Researcher: The target is a phage protein from Pseudomonadota, possibly a single domain of it. Its binding site consists mostly of strands, bordered by loops and a little helix.

The target sequence is: MSIVRKGVVVTGEYSGWKIVVVGDHDGDTGGYYLYLKKSDTEGFDYWFEHEAELQAQLFDFEVEWIAY

The starting antibody Fv is: VH: QVQLVQSGAEVKKPGSSVKVSCKASGGSFSKYGFHWVRQAPGQGLEWMGGIRPIVGLVDYNQRFKGRVTITADESTSTAYMELSSLRSEDTAVYYCARGTPRSYTSYVFTYWGQGTLVTVSS VL: DIVMTQTPLSLSVTPGQPASISCRSSQSLLDPFGRLSLHWYLQKPGQSPQLLIYFASNRASGVPDRFSGSGSGTDFTLKISRVEAEDVGVYYCMQAAKKPPTFGQGTKLEIK

Here is the predicted structure of the unmutated complex.
């Protein structure tokens, strides 16, 4: 599994929070992990089975993507 | 099947530290986070903190104010919780807990360890 | 912190009769991803907690269909359509929509 995308949320309640997408396509869980982090000591996590579901969720955030 | 097996009961003196281990078998260790929840005798449940190793996320309940350290060793599939500066109020059963992908978030505790009783007495 | 208030704090039920447990939060339980992050656990006597319901209404694997969850906003309910002897224990609701995650004080279910 590897980091697919990293960015910073730029609007809304979570403005300034980091967003990290980790893919597990060929791993034992599959799917995509989404992390929303204020810092290394505060955050949330979610898992999506399919890329389409992940992309729909990402549309709810305005993100300035910085790494891929 | 995922199993979480915790280290055995401990008796500690006030002011000391305790480190509880939680060994996971079956399923992915590093994909989800591990969380620690405690229960004082006759009381409810209290979340202490959790670790998500993949992204270096370790969040803590602020009521413990830096007395809790949560770590993970992926090579042994083991999570640890260390509580320092022990007080008699820290007497509790300490549980490790973990989610699964189908529960969508690590905060849905599908799997629980058997619990570790820590008794703090003079 | 979000305060989770359970009612009743205990109930005694004749086998075969329904039971209902309420959980009220001090704030909305929509998490950053738009989900109702409210979960139910049962702790049977002498055991670790076990997951019953996640995200308000989803039954965990292996949980009998006599258990159901519902609710929205700040008001949530766990229902047992026909209580059985194995249902004895303490029921906890838990939120993980805001930090820190918090539990209700528990509802003890006993058989009459």
């Amino acid at each position: 599994m590897s980091i697919v995308r990293k960015g910073v949320v730029v609007t809304g309640e979570y403005s300034g929070w980091k967003i990290v997408v980790v893919g597990d396509h060929d791993g034992d869980t599959g799917g995509y992990y989404l992390y929303l982090k204020k810092s290394d000591t505060e955050g949330f996590d979610y898992w999506f089975e399919h890329e389409a579901e992940l992309q729909a969720q990402l549309f709810d955030f305005e993100v300035e993507w910085i790494a891929y | 099947q995922v199993q979480l097996v915790q280290s055995g009961a401990e008796v500690k003196k006030p002011g000391s530290s305790v480190k509880v281990s939680c060994k996971a078998s079956g399923g992915s260790f590093s994909k989800y986070g591990f969380h620690w929840v405690r229960q004082a005798p006759g009381q409810g449940l209290e979340w202490m903190g959790g670790i998500r190793p993949i992204v270096g996320l370790v969040d803590y309940n602020q009521r413990f104010k830096g007395r809790v350290t949560i770590t993970a060793d992926e090579s042994t599939s083991t999570a640890y919780m260390e509580l320092s500066s022990l007080r008699s109020e820290d007497t509790a059963v300490y549980y490790c807990a973990r989610g699964t992908p189908r529960s969508y978030t690590s905060y849905v505790f599908t799997y629980w360890g058997q619990g570790t009783l820590v008794t703090v007495s003079s | 912190d979000i305060v989770m208030t359970q009612t009743p704090l205990s109930l005694s039920v004749t086998p075969g009769q329904p039971a209902s447990i309420s959980c009220r939060s001090s704030q909305s339980l929509l998490d950053p991803f738009g989900r109702l992050s409210l979960h139910w656990y049962l702790q049977k006597p002498g055991q670790s907690p076990q997951l019953l319901i996640y995200f308000a209404s989803n039954r965990a694997s292996g949980v009998p269909d006599r258990f159901s969850g519902s609710g929205s906003g700040t008001d949530f309910t766990l229902k047992i359509s026909r209580v059985e002897a194995e249902d004895v224990g303490v029921y906890y609701c838990m939120q993980a929509a805001k930090k820190p995650p918090t539990f209700g004080q528990g509802t003890k279910l006993e058989i009459k």

Modeller: Nothing here is measured in a lab: both the structures and the effects of swaps are computed. H: and L: mark the binder's heavy and light chains, and unprefixed residues belong to the target. Numbering runs sequentially along each chain. Each step is compared with the reference, the best design so far.

Researcher: The first step is H:K31T + H:Y104K + L:P32I. H:K31 touches M1 and Y33 and forms salt bridges with D24 and D28. H:Y104 lies against Y46 and W47, and L:P32 against Y14, L36 and F44. What happens?

Modeller: The combination is expected to reduce affinity. H:T31 keeps only M1, H:K104 trades aromatic packing for a salt bridge with E53, and L:I32 exchanges F44 for Y46 and F61. Any of these losses could contribute.

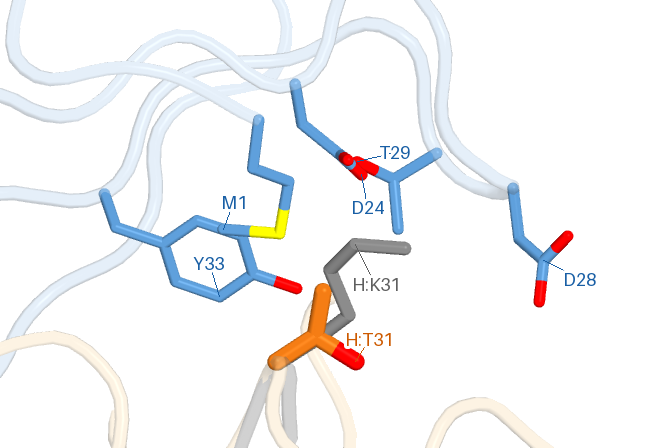
H:K31T near M1, D24, D28 and Y33, with the old side chain gray, the new one orange and target residues blue. Here and below, any dashes link polar atoms that lie close in one sampled model; the discussion ignores those that don't recur across predictions.

Researcher: What about H:Y32I + H:Y104K + H:Y107N? H:Y32 touches Y33, H:Y104 meets Y46 and W47, and H:Y107 hydrogen-bonds to the G43 backbone.

Modeller: This is predicted to stabilize the complex and becomes the reference. H:I32 retains Y33, H:K104 keeps Y46 and the backbone bond to W47, and H:N107 only grazes G43 and F44. Elsewhere, L:K99 gains T41 and E42, while a few contacts disappear. These shifts don't clearly explain the gain, and no single swap can take credit.

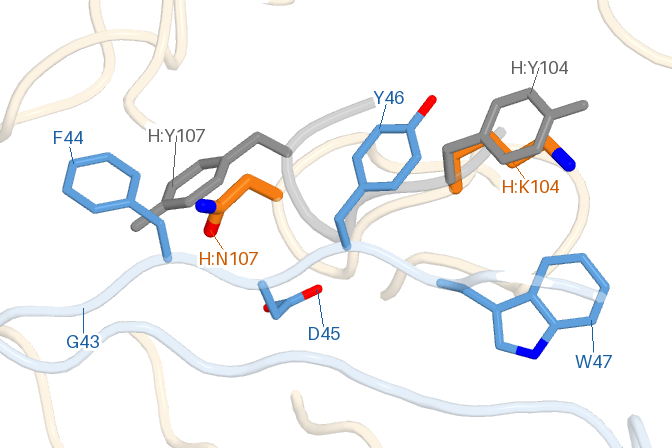
H:Y104K and H:Y107N beside the target stretch from G43 to W47.

Researcher: In CDR-L3, L:K99 now bonds to the T41 backbone and rests on E42. What does L:K99L do?

Modeller: Predicted affinity is about the same, so the reference stays. Leucine keeps E42 without the hydrogen bond, suggesting that this bond adds little.

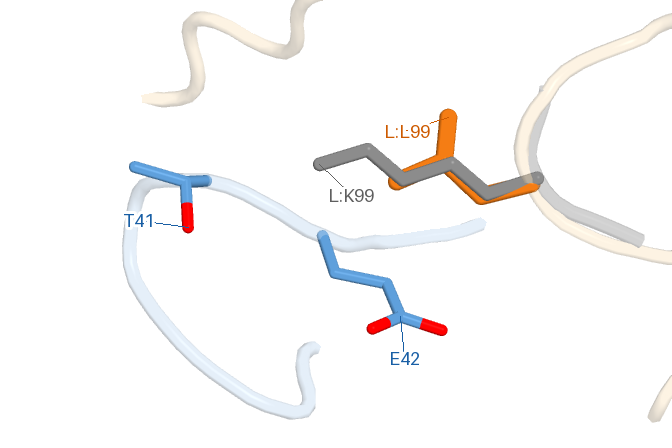
L:K99L beside T41 and E42.

Researcher: And H:K31T alone? In this reference, the CDR-H1 lysine touches just M1.

Modeller: No real change in affinity is expected, and lysine stays. Threonine touches M1 and Y33, and its backbone bonds to Y35. The position seems to tolerate a smaller, neutral residue in this setting.

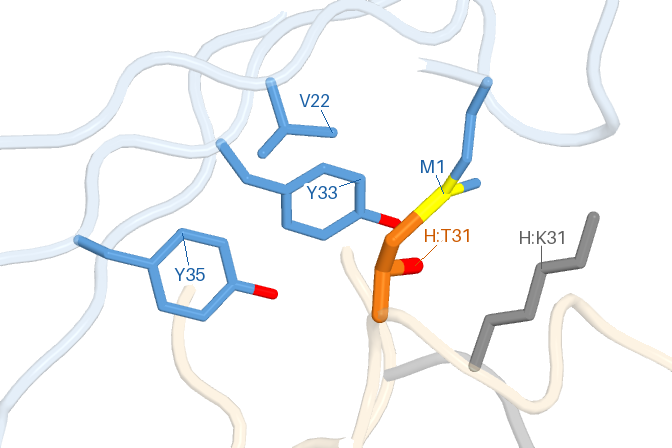
H:K31T with M1, V22, Y33 and Y35.

Researcher: H:N107 in CDR-H3 hardly reaches G43 and F44. How does H:N107F fare?

Modeller: It is expected to enhance affinity and is carried forward into the reference. The new ring packs against F44, and H:R52 regains contact with Y35. An aromatic side chain probably covers the hydrophobic F44 better than a short, polar one.

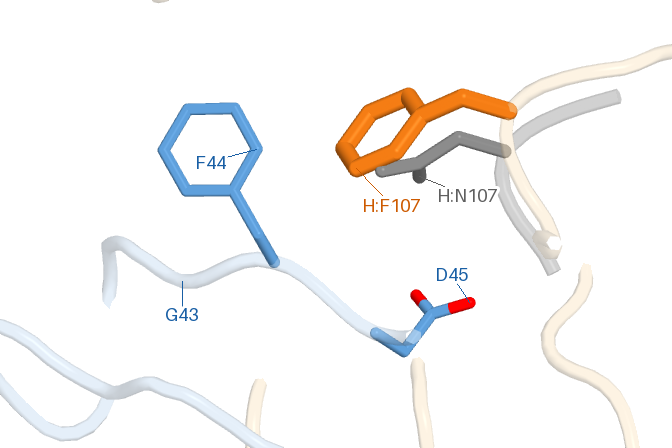
H:N107F beside G43, F44 and D45.

Researcher: Consider H:G56T + L:P32L + L:A97D. H:G56 skims D40, L:P32 sits against Y14, L36 and F44, and L:A97 brushes F44.

Modeller: Together they are predicted to destabilize the complex greatly. L:L32 keeps Y14 and reaches F61 but loses L36 and F44, as does neighboring L:F33. The other new side chains make only marginal contact. Disturbed CDR-L1 packing is a plausible cause, though the swaps aren't separated.

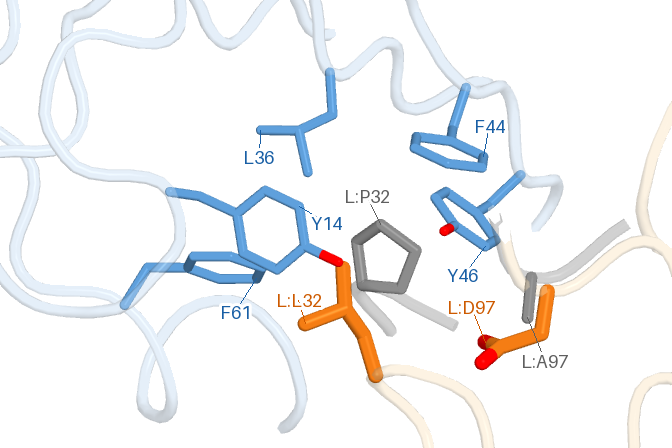
L:P32L and L:A97D with Y14, L36, F44 and F61.

Researcher: L:K98 forms a salt bridge with E13 in the current reference. What follows from L:K98E?

Modeller: Reversing the charge is expected to reduce affinity. The bridge vanishes, and glutamate scarcely touches F44. An attraction to E13 has probably given way to repulsion.

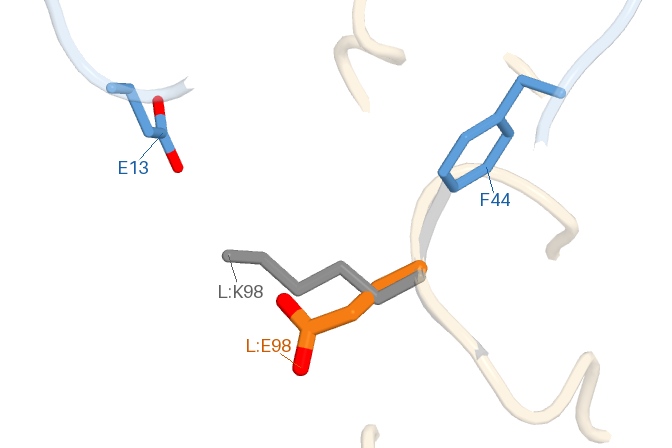
L:K98E with E13 and F44.

Researcher: What of H:P101I, where the CDR-H3 proline rests on T29 and W47?

Modeller: The complex is predicted to be about as stable, so proline remains. Isoleucine touches the same pair, which suggests that either nonpolar side chain can serve.

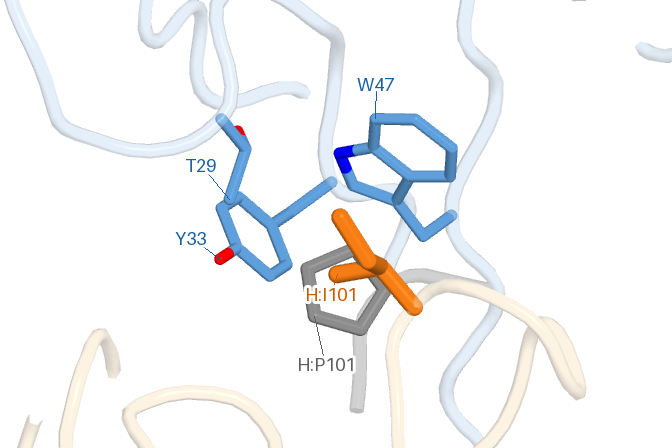
H:P101I near T29, Y33 and W47.

Researcher: L:P32Y puts an aromatic ring where proline meets Y14, L36 and F44. What is the result?

Modeller: This swap is expected to reduce affinity sharply. Tyrosine keeps Y14 and F44 but loses L36. It may be too bulky, or the loop may depend on proline's restricted backbone.

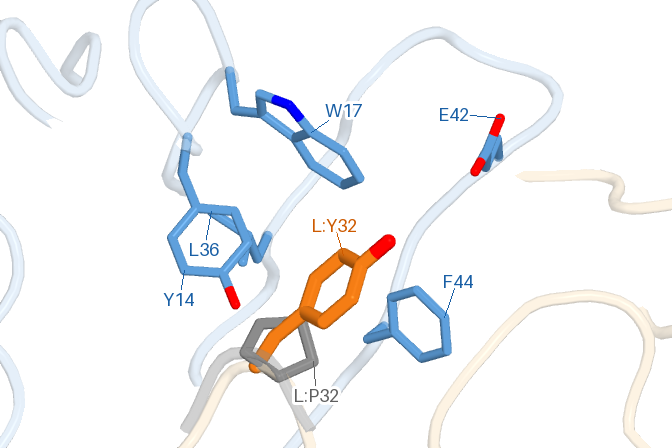
L:P32Y among Y14, W17, L36 and F44.

Researcher: Next is H:S103L + H:T105S + L:P32I. H:S103 has no consistent contact, H:T105 bonds to both the backbone and side chain of D45, and L:P32 touches Y14, L36 and F44.

Modeller: The set is predicted to destabilize the complex severely. H:L103 still finds no lasting partner, H:S105 keeps only the bond to the D45 backbone, and L:I32 again leaves F44 for Y46 and F61. Both the lost bond and the altered packing could matter.

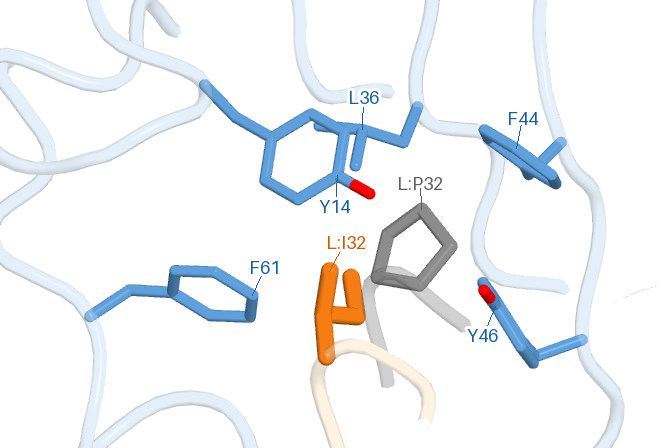
L:P32I with Y14, L36, F44, Y46 and F61.

Researcher: How about H:G27Y + H:L57K + H:S106H? H:G27 has no regular partner, H:L57 lies along D40 through G43, and H:S106 bonds to D45 through its backbone and side chain.

Modeller: These are expected to reduce affinity greatly. The variant cannot be placed reliably on the target, so its contacts are unknown. Histidine might crowd D45, but that is only a guess from the reference structure.

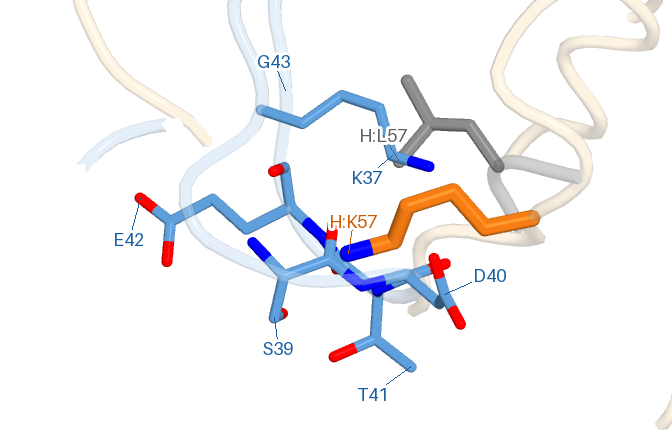
H:L57K near K37 and S39 through G43, with the variant overlaid on the reference pose.

Researcher: Take H:K31R + H:F107A + L:F33M. Here H:K31 touches M1 and Y33 and pairs with D24 and D28. H:F107 meets F44, and L:F33 spans L34, L36, F44, D45, Y46, Q57 and F61.

Modeller: That step is predicted to destabilize the complex. H:R31 keeps only M1 and D28, H:A107 loses F44, and L:M33 holds just Y46, Q57 and F61. Removing two rings probably leaves the hydrophobic patch less well covered, though each swap's share is unknown.

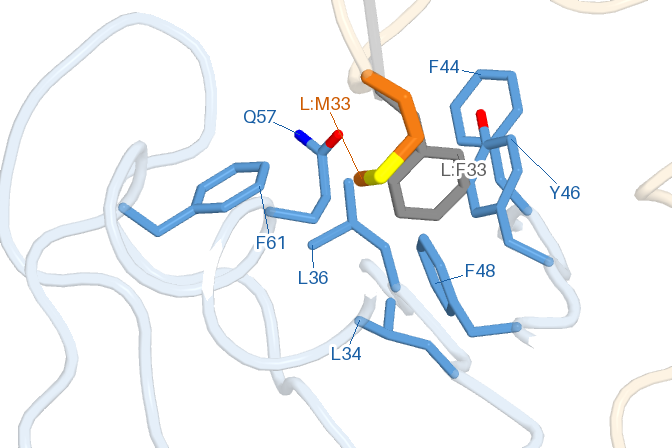
L:F33M with L34, L36, F44, Y46, Q57 and F61.

Researcher: And H:D59S + H:T105W + L:F33H? H:D59 bonds to the E42 backbone, H:T105 bonds to D45, and L:F33 covers that same patch.

Modeller: They are expected to reduce affinity by a wide margin, and no dependable binding arrangement emerges. Tryptophan may be too large beside D45, or histidine too polar for the patch, but there are no reliable contacts to check either idea.

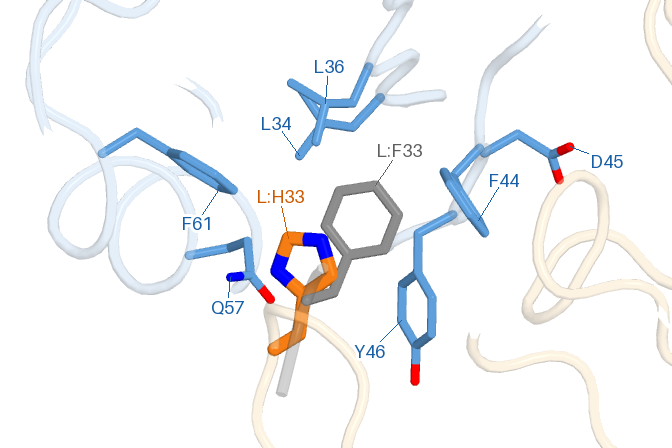
L:F33H near L34, L36, F44, Y46 and F61, with the variant superimposed on the reference pose.

Researcher: What does L:P32I do by itself, at the proline's contact with Y14, L36 and F44?

Modeller: Even alone, it is predicted to destabilize the complex strongly. Isoleucine keeps Y14 and L36, adds Y46 and F61, and loses F44, so touching more residues is no guarantee of a better fit. Since tyrosine retains F44 and also fares badly, proline's compact shape or rigidity is the likelier requirement. This swap could account for much of the loss in the combinations containing it.

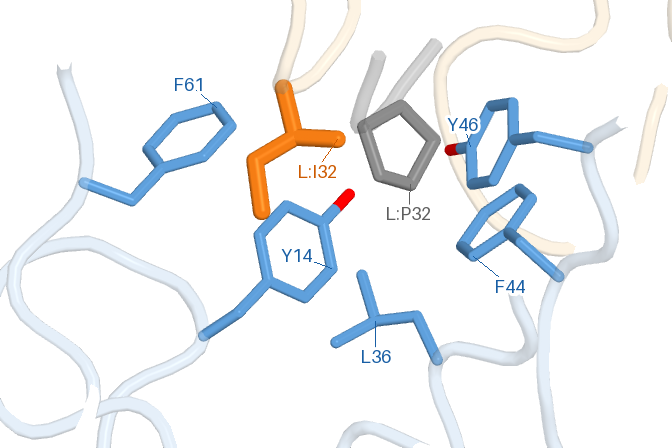
L:P32I beside Y14, L36, F44, Y46 and F61.

Researcher: H:R52 in CDR-H2 leans on Y35, bonds to the G43 backbone and forms a salt bridge with D45. What about H:R52K?

Modeller: Lysine is expected to reduce affinity. It preserves Y35 and the salt bridge but drops the G43 bond, and H:F107 loses F44. Charge alone seems insufficient, perhaps because arginine's broad guanidinium group can engage two partners at once.

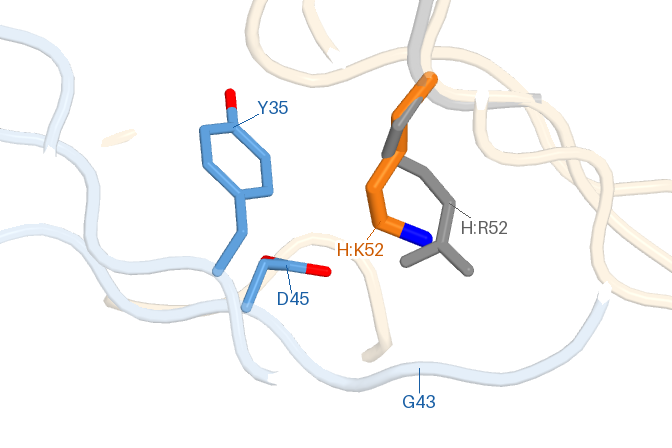
H:R52K with Y35, G43 and D45.

Researcher: H:V58 makes a backbone-to-backbone hydrogen bond with D40. How does H:V58I compare?

Modeller: Predicted stability is essentially unchanged, and valine stays. The bond persists, presumably because it doesn't involve the side chain.

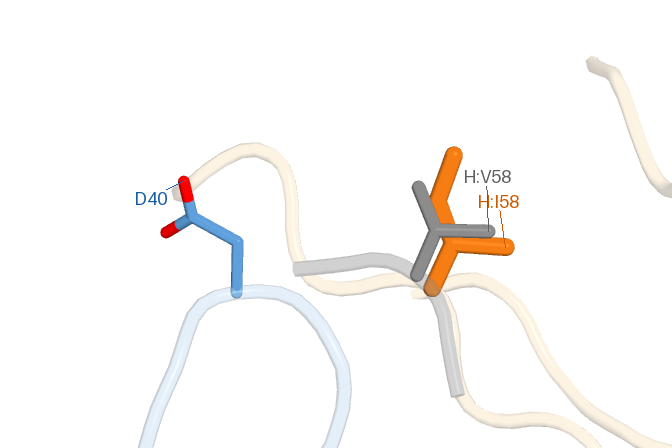
H:V58I beside D40.

Researcher: What happens with H:R52Y + H:P101V + L:R35Y? H:R52 engages Y35, G43 and D45, H:P101 touches T29 and W47, and L:R35 hydrogen-bonds to Y46 and Q57.

Modeller: The trio is predicted to destabilize the complex greatly. H:Y52 merely rests against D45, and L:Y35 touches Y46 with neither hydrogen bond. H:V101 keeps its partners and adds Y33. Losing the polar contacts of both arginines is the likely cause, although this step doesn't isolate either.

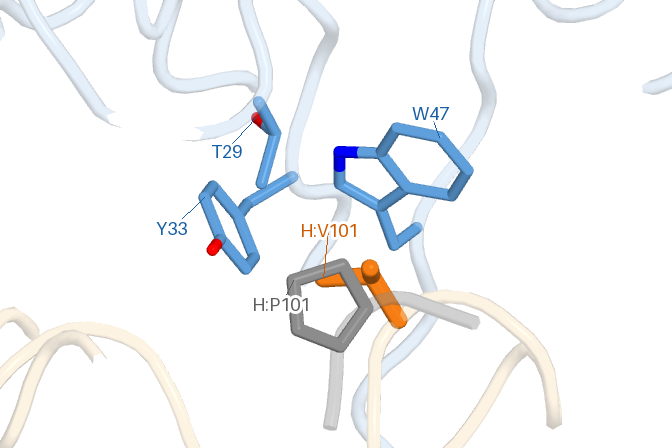
H:P101V with T29, Y33 and W47.

Researcher: Which design is best overall?

Modeller: The reference from the fifth step, which differs from the start by H:Y32I + H:Y104K + H:Y107F. Together these swaps are expected to enhance affinity, and the interface is predicted with confidence.

Its sequence is: VH: QVQLVQSGAEVKKPGSSVKVSCKASGGSFSKIGFHWVRQAPGQGLEWMGGIRPIVGLVDYNQRFKGRVTITADESTSTAYMELSSLRSEDTAVYYCARGTPRSKTSFVFTYWGQGTLVTVSS VL: DIVMTQTPLSLSVTPGQPASISCRSSQSLLDPFGRLSLHWYLQKPGQSPQLLIYFASNRASGVPDRFSGSGSGTDFTLKISRVEAEDVGVYYCMQAAKKPPTFGQGTKLEIK

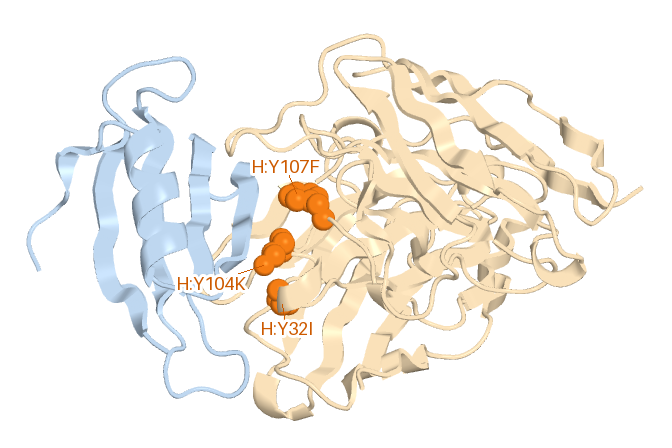
The whole final complex, with the target pale blue, the binder pale orange and side chains that differ from the start as orange spheres.

Researcher: So what does this target want from a binder?

Modeller: The predictions favor close-fitting nonpolar cover over Y14, L36, F44, Y46 and F61. That means proline at L:32, phenylalanine rather than asparagine at H:107, and probably phenylalanine at L:33, which is only changed in combinations.

They also favor arginine at H:52 for D45 and G43, and lysine at L:98 opposite E13. With less direct evidence, they support small hydroxyl side chains at H:105 and H:106 around D45, and arginine at L:35 for Y46 and Q57. Backbone bonds from H:58 to D40 and from H:104 to W47 survive the side-chain changes tried.

H:31, H:58, H:101 and L:99 each tolerate a single swap without a predicted gain. The changes to avoid are larger residues at L:32, negative charge facing E13, lysine at H:52 and, more tentatively, bulky rings beside D45.